# Substitutions in a minibinder against a PilZ domain-containing protein

The target was a PilZ domain-containing protein from Pseudomonadota.

Target sequence: MVEKRAHQRVHPATGSEVSNVMTEKNIGRVVDISQNGFLLSSRESVKPGMILQLSLRLKELAPKTIELGAECIWSDHQDSGLTFAGFQIIDIGKIDEQLLTTVVQQLAVD

Starting binder sequence: MIKIIKRRVVKVGDDLKVIVVLTEDGVYVEARPLNKKKFRKRFLERLLKQFKKALKEVKNDEEIKEILKELIKDVEEILKELQ

Modelled complex:
């Protein structure tokens, strides 16, 4: 384990919710997450270049949520109607960042 | 599935916000108010890049072009203040 400097991706428990703070809609689930980004699965049309303010509800942190701003870097729309979208976290407050670190560390032990 | 053609909103000032959208496969953005100056700066820098990209991609809508130009101007002023 040497020196992985972070950005390790972990997989939250099934049933996470990601909500768009501006529209208050649930737009999907976290497939994986790291200190600097996450993968969203969504039935919404998410496109590269969108910059969203999101609230992540992970079962590992319930009832607390992580609020952050993120930019969609790539998306892949599938024939089933499901879209996978990669997000880079570009805005996160200290408290939310601590929560993110906590969940990433917690899930990485497993 | 998203067909929209317009939307808008805006604001800026202390409550940033934005939106824009347009679509038929172009433009977009969104955004939101920021609470913390350090993270607000990086957020604004990425947002500014996306505004400029969107401005290049607007085809035939002068209203959206003007909105994007104003947003660029406003965000650039905020960024100068944070330097």
């Amino acid at each position: 384990m040497v020196e992985k400097r972070a950005h390790q991706r972990v997989h939250p428990a099934t049933g996470s919710e990601v909500s768009n703070v501006m529209t208050e809609k649930n737009i999907g689930r976290v497939v994986d997450i790291s200190q600097n980004g996450f993968l969203l699965s969504s039935r919404e049309s998410v496109k590269p270049g969108m910059i969203l303010q999101l609230s992540l509800r992970l079962k590992e942190l319930a009832p607390k949520t992580i609020e952050l701003g993120a930019e969609c870097i790539w998306s892949d729309h599938q024939d089933s109607g499901l879209t996978f979208a990669g997000f880079q976290i570009i805005d996160i407050g200290k408290i939310d960042e601590q929560l993110l670190t906590t969940v990433v560390q917690q899930l990485a032990v497993d | 599935m998203i067909k929209i053609i317009k939307r808008r909103v805006v604001k800026v000032g202390d409550d940033l916000k934005v939106i824009v959208v347009l679509t038929e496969d172009g433009v977009y953005v969104e955004a939101r108010p920021l609470n913390k100056k350090k993270f607000r700066k990086r957020f604004l820098e990425r947002l500014l890049k996306q505004f400029k990209k969107a401005l290049k991609e607007v085809k035939n809508d002068e209203e959206i072009k003007e909105i994007l130009k104003e947003l660029i101007k406003d965000v650039e002023e905020i960024l100068k203040e944070l330097q």

Every structure and outcome described here came from computational prediction, not from measurement.

Step 1. Once P33L was made, the binder was predicted to grip the target more tightly than the starting design did. The loop proline had no lasting contact with the target, and the leucine only grazed target Q53. So light a touch explains little, though removing proline's rigid ring may have let the nearby backbone settle better. This design became the baseline.

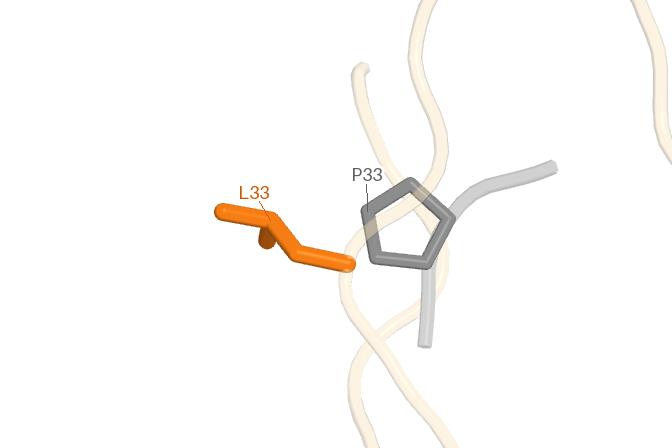
P33L, with the old side chain gray and the new one orange; target residues, blue in the close-ups, are too distant to be drawn here. In every panel, a dashed line is a polar contact in that particular model; a bond that most other predictions lack is treated as absent in the text.

Step 2. With R40S, the design was modelled as about as tight a binder as the baseline. The loop arginine had rested against target D91 and formed a salt bridge with it, whereas serine kept the contact without the charge pairing. That salt bridge therefore seemed dispensable. The baseline kept R40.

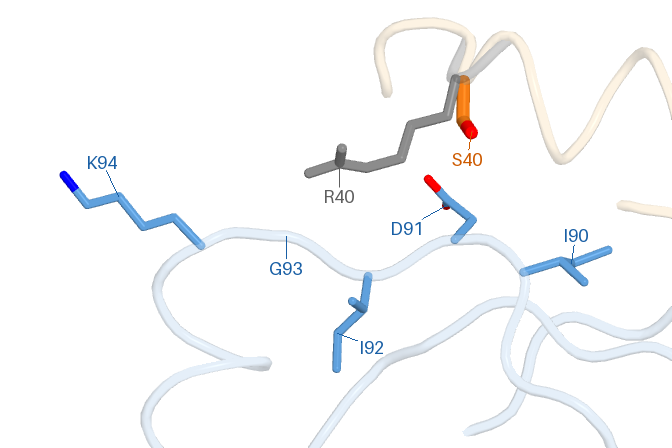
R40S, with target I90, D91, I92, G93 and K94.

Step 3. R32M+K37H+F39P+L71V, compared with the baseline, was predicted to enhance affinity. Binder R32 had lain against target Q53 alone, while methionine also reached target V21 and M22, a nonpolar patch suited to its flexible, greasy chain. Binder H37 made a hydrogen bond to target D91, where lysine had held no stable contact, and binder K36 gained salt bridges with target E67 and D96. Binder positions 39, in a loop, and 71, in the second helix, had no regular target partner before or after. No single substitution could be credited, and all four were carried forward.

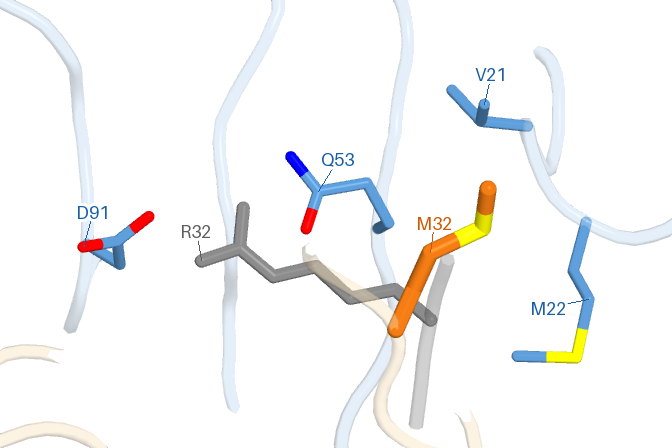
R32M, with target V21, M22, Q53 and D91.

Step 4. V29A was evaluated for its effect on binding, and the prediction was unfavorable. Binder V29 had shared a backbone-to-backbone hydrogen bond with I51, in a target strand. Alanine merely brushed target G49, M50 and I51, and the neighboring binder Y28 came away from target K47 and M50. Branched side chains such as valine favor an extended backbone, so V29 may have held this stretch in shape for pairing with the strand. Valine stayed.

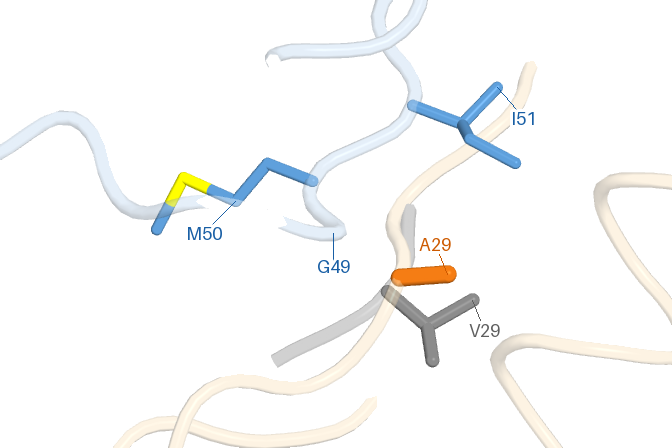
V29A, with target G49, M50 and I51.

Step 5. In summary, I2L was a predicted improvement. Near the binder's N-terminus, isoleucine had leaned on target S45, but leucine found no consistent partner in this model. Elsewhere, binder R42 gained a hydrogen bond to target Q88, and binder K36 lost its salt bridge with target D96. These mixed changes did not clearly explain the gain. I2L joined the baseline.

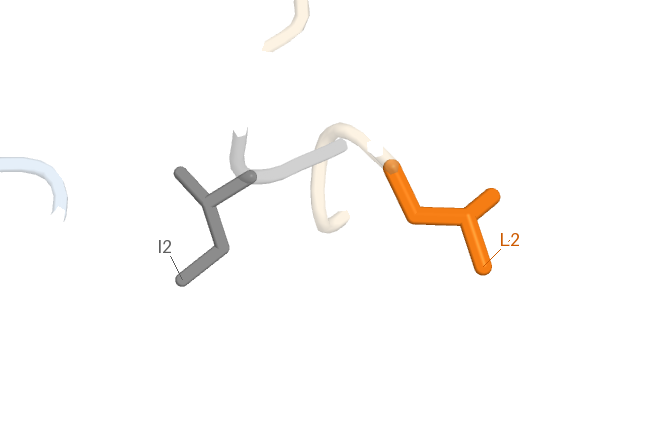
I2L, with the old binder laid onto the new pose and no target residue near enough to draw.

Step 6. As modelled, Q50R was a large loss for binding. From the binder's first helix, glutamine had fitted against target G49 and I51 while hydrogen bonding to target E71. With arginine, the binder could not be placed reliably on the target. Arginine might look like a natural partner for a glutamate, but its extra length and bulk probably did not suit this spot. The substitution was dropped.

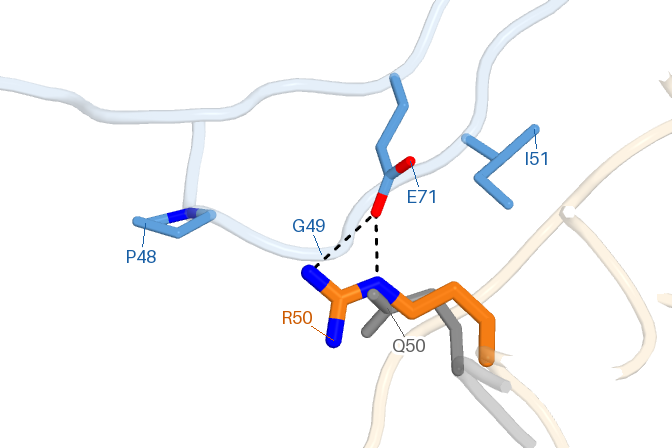
Q50R, with target P48, G49, I51 and E71.

Step 7. Once F43H was made, the binder was expected to hold the target far more loosely than the baseline did. Phenylalanine, also in the first helix, had nestled against target I51, I90 and D91, and the histidine variant gave no trustworthy bound arrangement. A smaller, more polar ring was presumably a poor cover for two isoleucines. The baseline retained F43.

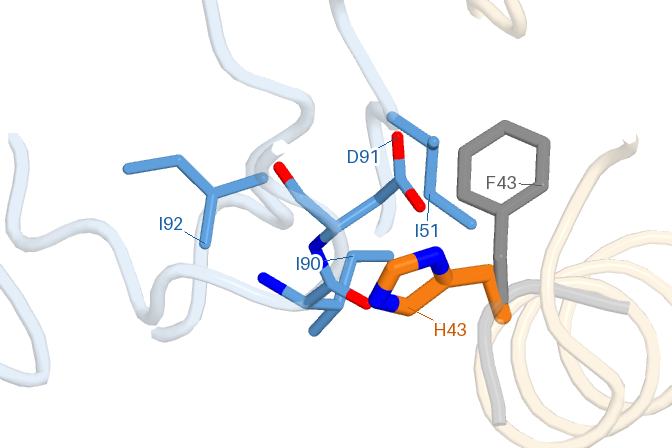
F43H, laid onto the earlier design's pose, with target I51, I90, D91 and I92.

Step 8. The next substitution was K17A, and the result was a much looser predicted binder than the baseline. The loop lysine had lain against target M22, and alanine lost that contact. Lysine carries a long hydrocarbon stem beneath its charge, and that stem probably supplied a nonpolar surface for the methionine that a lone methyl group could not. K17 was kept.

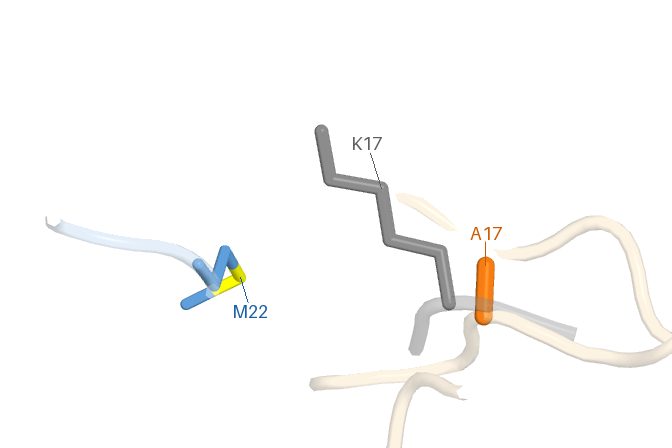
K17A, with target M22.

Step 9. D25Q was predicted to leave affinity close to that of the baseline. This loop aspartate had formed a salt bridge with target K47 in the starting design, but by now it only skimmed that residue. Glutamine had no persistent contact, while binder K36 regained its salt bridge with target D96. Binder position 25 appeared to contribute little, and the baseline was unchanged.

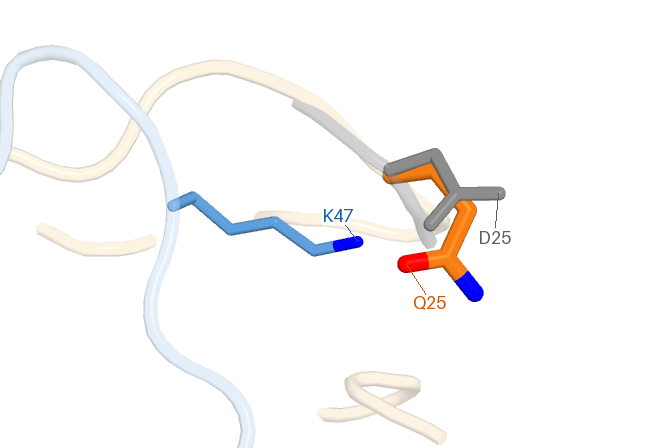
D25Q, with target K47.

Step 10. For K3H+I19L+R40E+R46H, the computed effect on binding was unfavorable. Binder position 3 stayed out of the interface, and L19 met target M22 as isoleucine had. Binder R40 had made a salt bridge with target D91 and a hydrogen bond to the backbone of target I92. Glutamate made neither, perhaps repelled by the aspartate. In the first helix, binder H46 still touched target I90 but offered target E71 a hydrogen bond in place of a salt bridge. Binder R42 also lost its bond to target Q88. Poorer charge matching was a plausible cause, though no substitution was isolated, and none was kept.

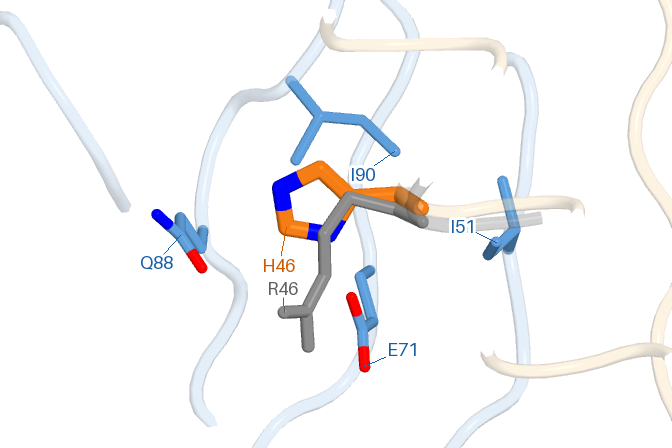
R46H, with target I51, E71, Q88 and I90.

Step 11. E30K amounted to a severe predicted setback. The binder's loop glutamate had hydrogen bonded to target N20 and rested on target L52, and with lysine no dependable complex emerged. Glutamate can accept a hydrogen bond from an asparagine amide, whereas lysine's charged tip can only donate, so losing the acceptor may have mattered along with reversing the charge. E30 remained.

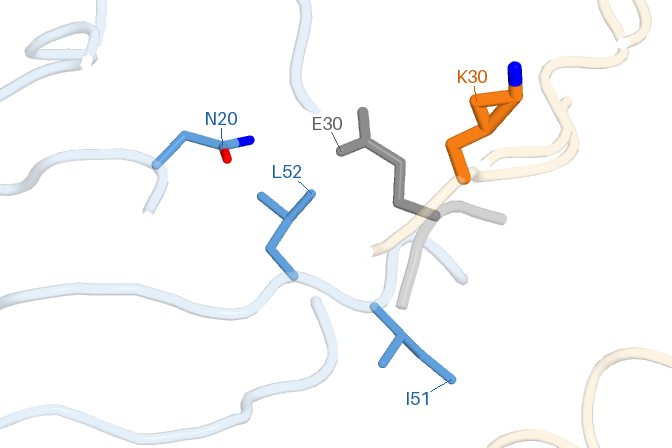
E30K, with target N20, I51 and L52.

Step 12. By the prediction, Y28F was a non-event for binding. Phenylalanine sat against target K47 and M50 just as the loop tyrosine had, suggesting that the ring did the work and the hydroxyl was optional. Binder R42 lost its hydrogen bond to target Q88 without evident cost. The baseline kept tyrosine.

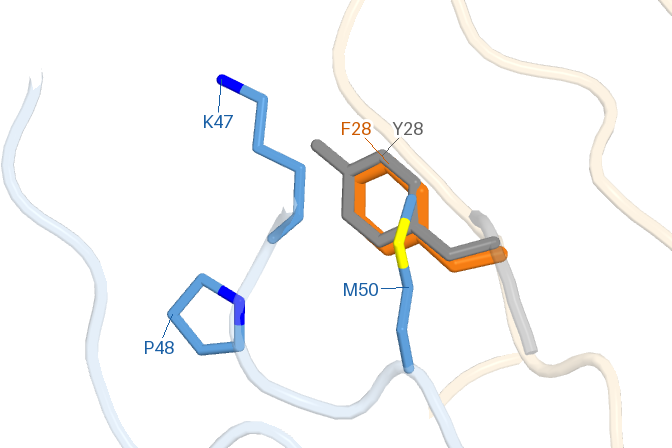
Y28F, with target K47, P48 and M50.

Step 13. With I19K in place, the binder was predicted to grip the target more firmly than the baseline did. Both residues lay against target M22 from this loop position, so the contacts did not account for the difference. One possibility is that lysine's stem preserved the packing while its charged end suited the surrounding water. I19K was carried forward.

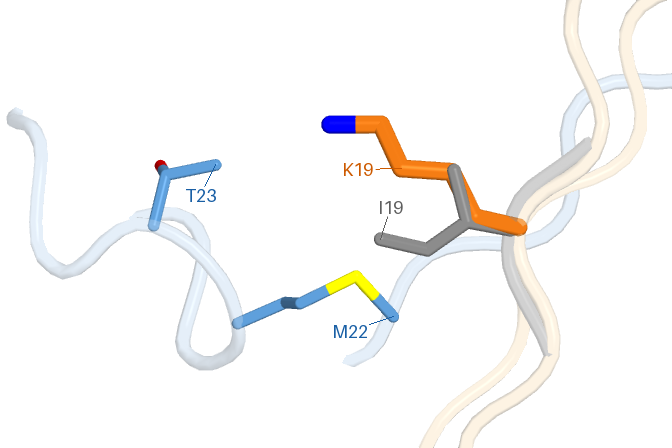
I19K, with target M22 and T23.

Step 14. When E30V was evaluated, the design was modelled as a far looser binder than the baseline. Valine kept the contact with target L52 and added one with target M22, but it could not hydrogen bond to target N20. Together with E30K, this suggested that the position needed glutamate's polar interaction and that extra nonpolar contact was no replacement. The substitution was discarded.

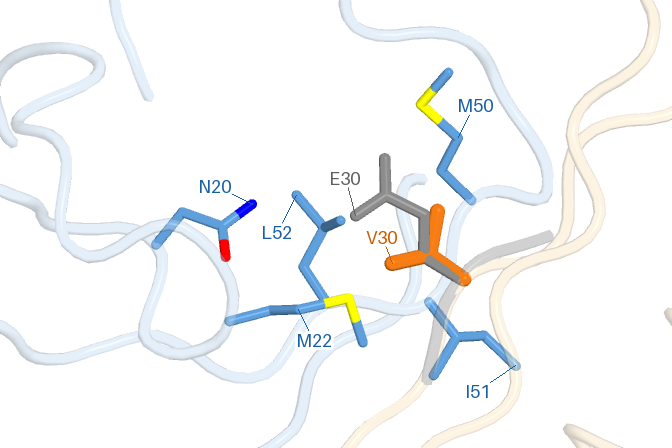
E30V, with target N20, M22, M50, I51 and L52.

Step 15. M1I+M32Q+R40A+Q50N, set against the baseline, was predicted to reduce affinity. Binder M1 had only grazed target S45 and H77, and isoleucine bonded to S45 through its backbone. Binder Q32 kept methionine's partners and added a hydrogen bond to the backbone of target M22. Binder A40 traded arginine's bond to target I92 for packing and a backbone hydrogen bond with target D91, while binder R42 settled against target Q88. Binder N50 still engaged target G49 and E71, adding a bond to the G49 backbone, but no longer reached target I51. That lost contact, or a polar residue on the nonpolar patch, may have outweighed the new bonds. The whole set was left behind.

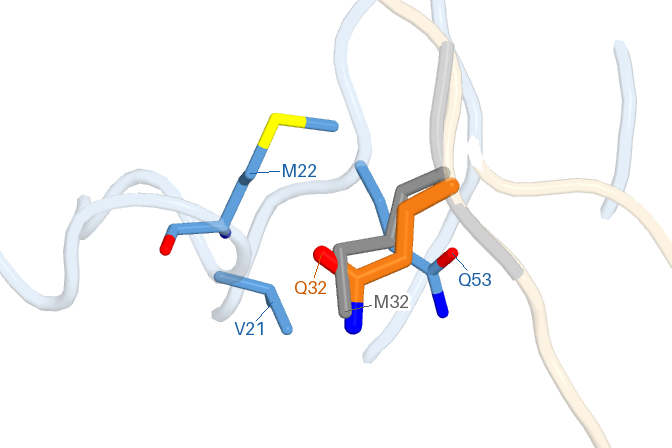
M32Q, with target V21, M22 and Q53.

Step 16. H37N was assessed, and its predicted effect on binding was unfavorable. The loop histidine had both pressed against target D91 and hydrogen bonded to it, whereas asparagine held no steady contact. Binder K36 also lost its salt bridge with target E67. New packing of binder R40 on target D91 and binder F43 on target G69 evidently did not compensate. The ring's reach and shape may have steadied this loop, and H37 was retained.

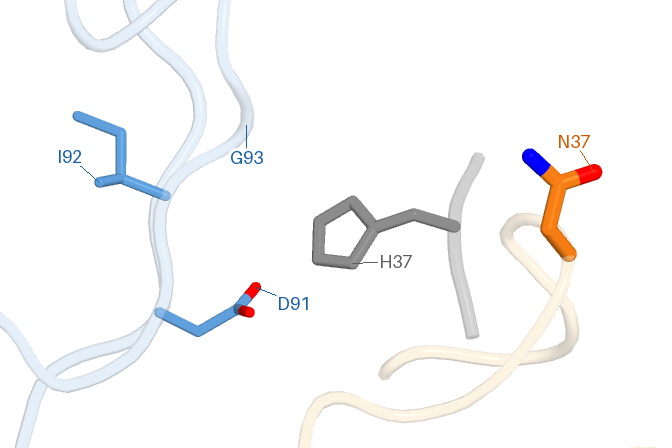
H37N, with target D91, I92 and G93.

Step 17. Taken together, M1Q+R7Q+R40S was a computed improvement. Binder Q1 hydrogen bonded to target S45, which methionine had hardly touched, and binder position 7 remained outside the interface. Binder S40 gave up arginine's bond to the backbone of target I92, but bonded to the backbone of target I90 and, through both backbone and side chain, to target D91. Binder A31 gained a backbone pairing with target Q53 as binder L33 lost its backbone bond to that residue. R40S alone had been neutral in step 2, on an earlier baseline, so the gain could not be assigned to serine. All three substitutions entered the baseline.

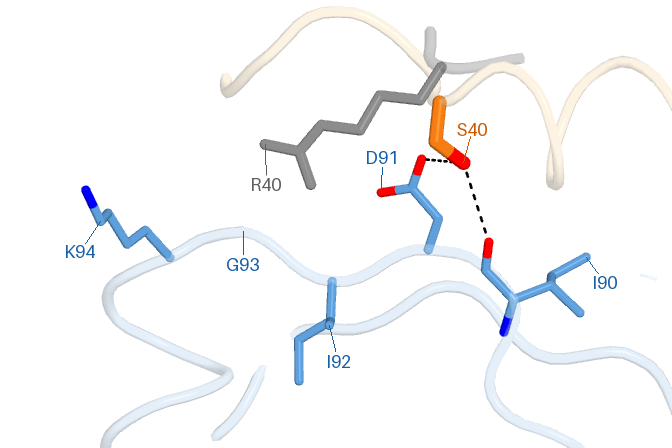
R40S, with target residues I90 through K94.

Step 18. As computed, K19R+Y28N+M32T+L47A was a heavy loss for binding. Binder R19 still lay against target M22, but the other side chains all shrank. Binder N28 kept target M50 and lost target K47, binder T32 kept target M22 and Q53 and lost target V21, and binder A47, in the first helix, scarcely reached target I51, where leucine had packed. Binder L2 also left target S45, which it touched in this baseline. Binder D25 gained a salt bridge with target K47, and binder L33 and R46 gained packing on target Q53 and E71, respectively. Thinner nonpolar packing probably outweighed these additions, though the individual effects were not separated. None of the substitutions was kept.

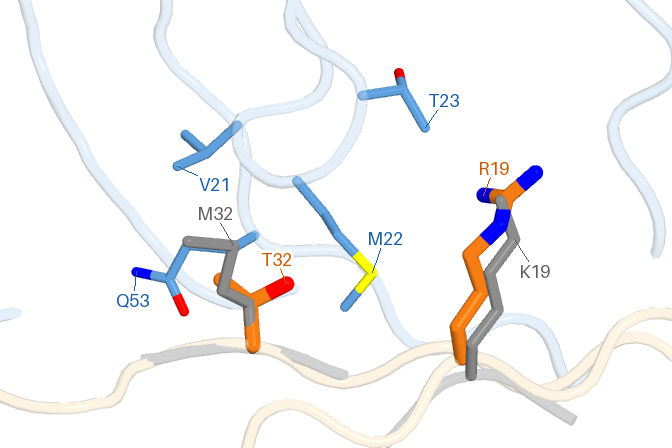
M32T and K19R, with target V21, M22, T23 and Q53.

The best design overall came from step 17 and carried M1Q+I2L+R7Q+I19K+R32M+P33L+K37H+F39P+R40S+L71V. It was predicted to bind far better than the starting design, with a confidently modelled interface.

Final binder sequence: QLKIIKQRVVKVGDDLKVKVVLTEDGVYVEAMLLNKHKPSKRFLERLLKQFKKALKEVKNDEEIKEILKEVIKDVEEILKELQ

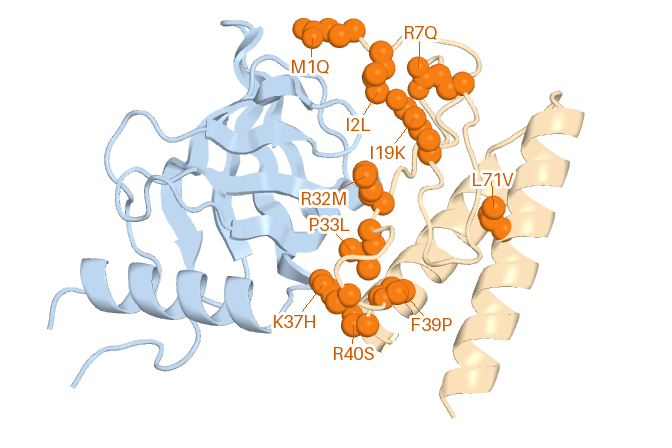
The whole final complex, with the target pale blue, the binder pale orange and the side chains that differ from the start as orange spheres.

The predictions favored a binder that paired its backbone with the target strand at I51 and Q53, through binder V29 and A31, and covered the nonpolar surfaces nearby. That meant an aromatic ring at binder position 28 against target K47 and M50, and long side chains around target M22, supplied by binder K17, K19 and M32. From the first helix, binder F43 and L47 covered target I51, although the evidence for L47, as for M32 and R46, came only from combined substitutions.

The favored polar contacts were specific: binder E30 with target N20, binder Q50 and R46 with target E71, and binder H37 with target D91. Binder position 25 tolerated glutamine, and position 40 accepted arginine or serine. The predictions argued against shortening binder K17 or V29 to alanine, putting a polar ring at F43, replacing H37 with asparagine, exchanging E30 for a positive or nonpolar residue, and enlarging Q50 to arginine.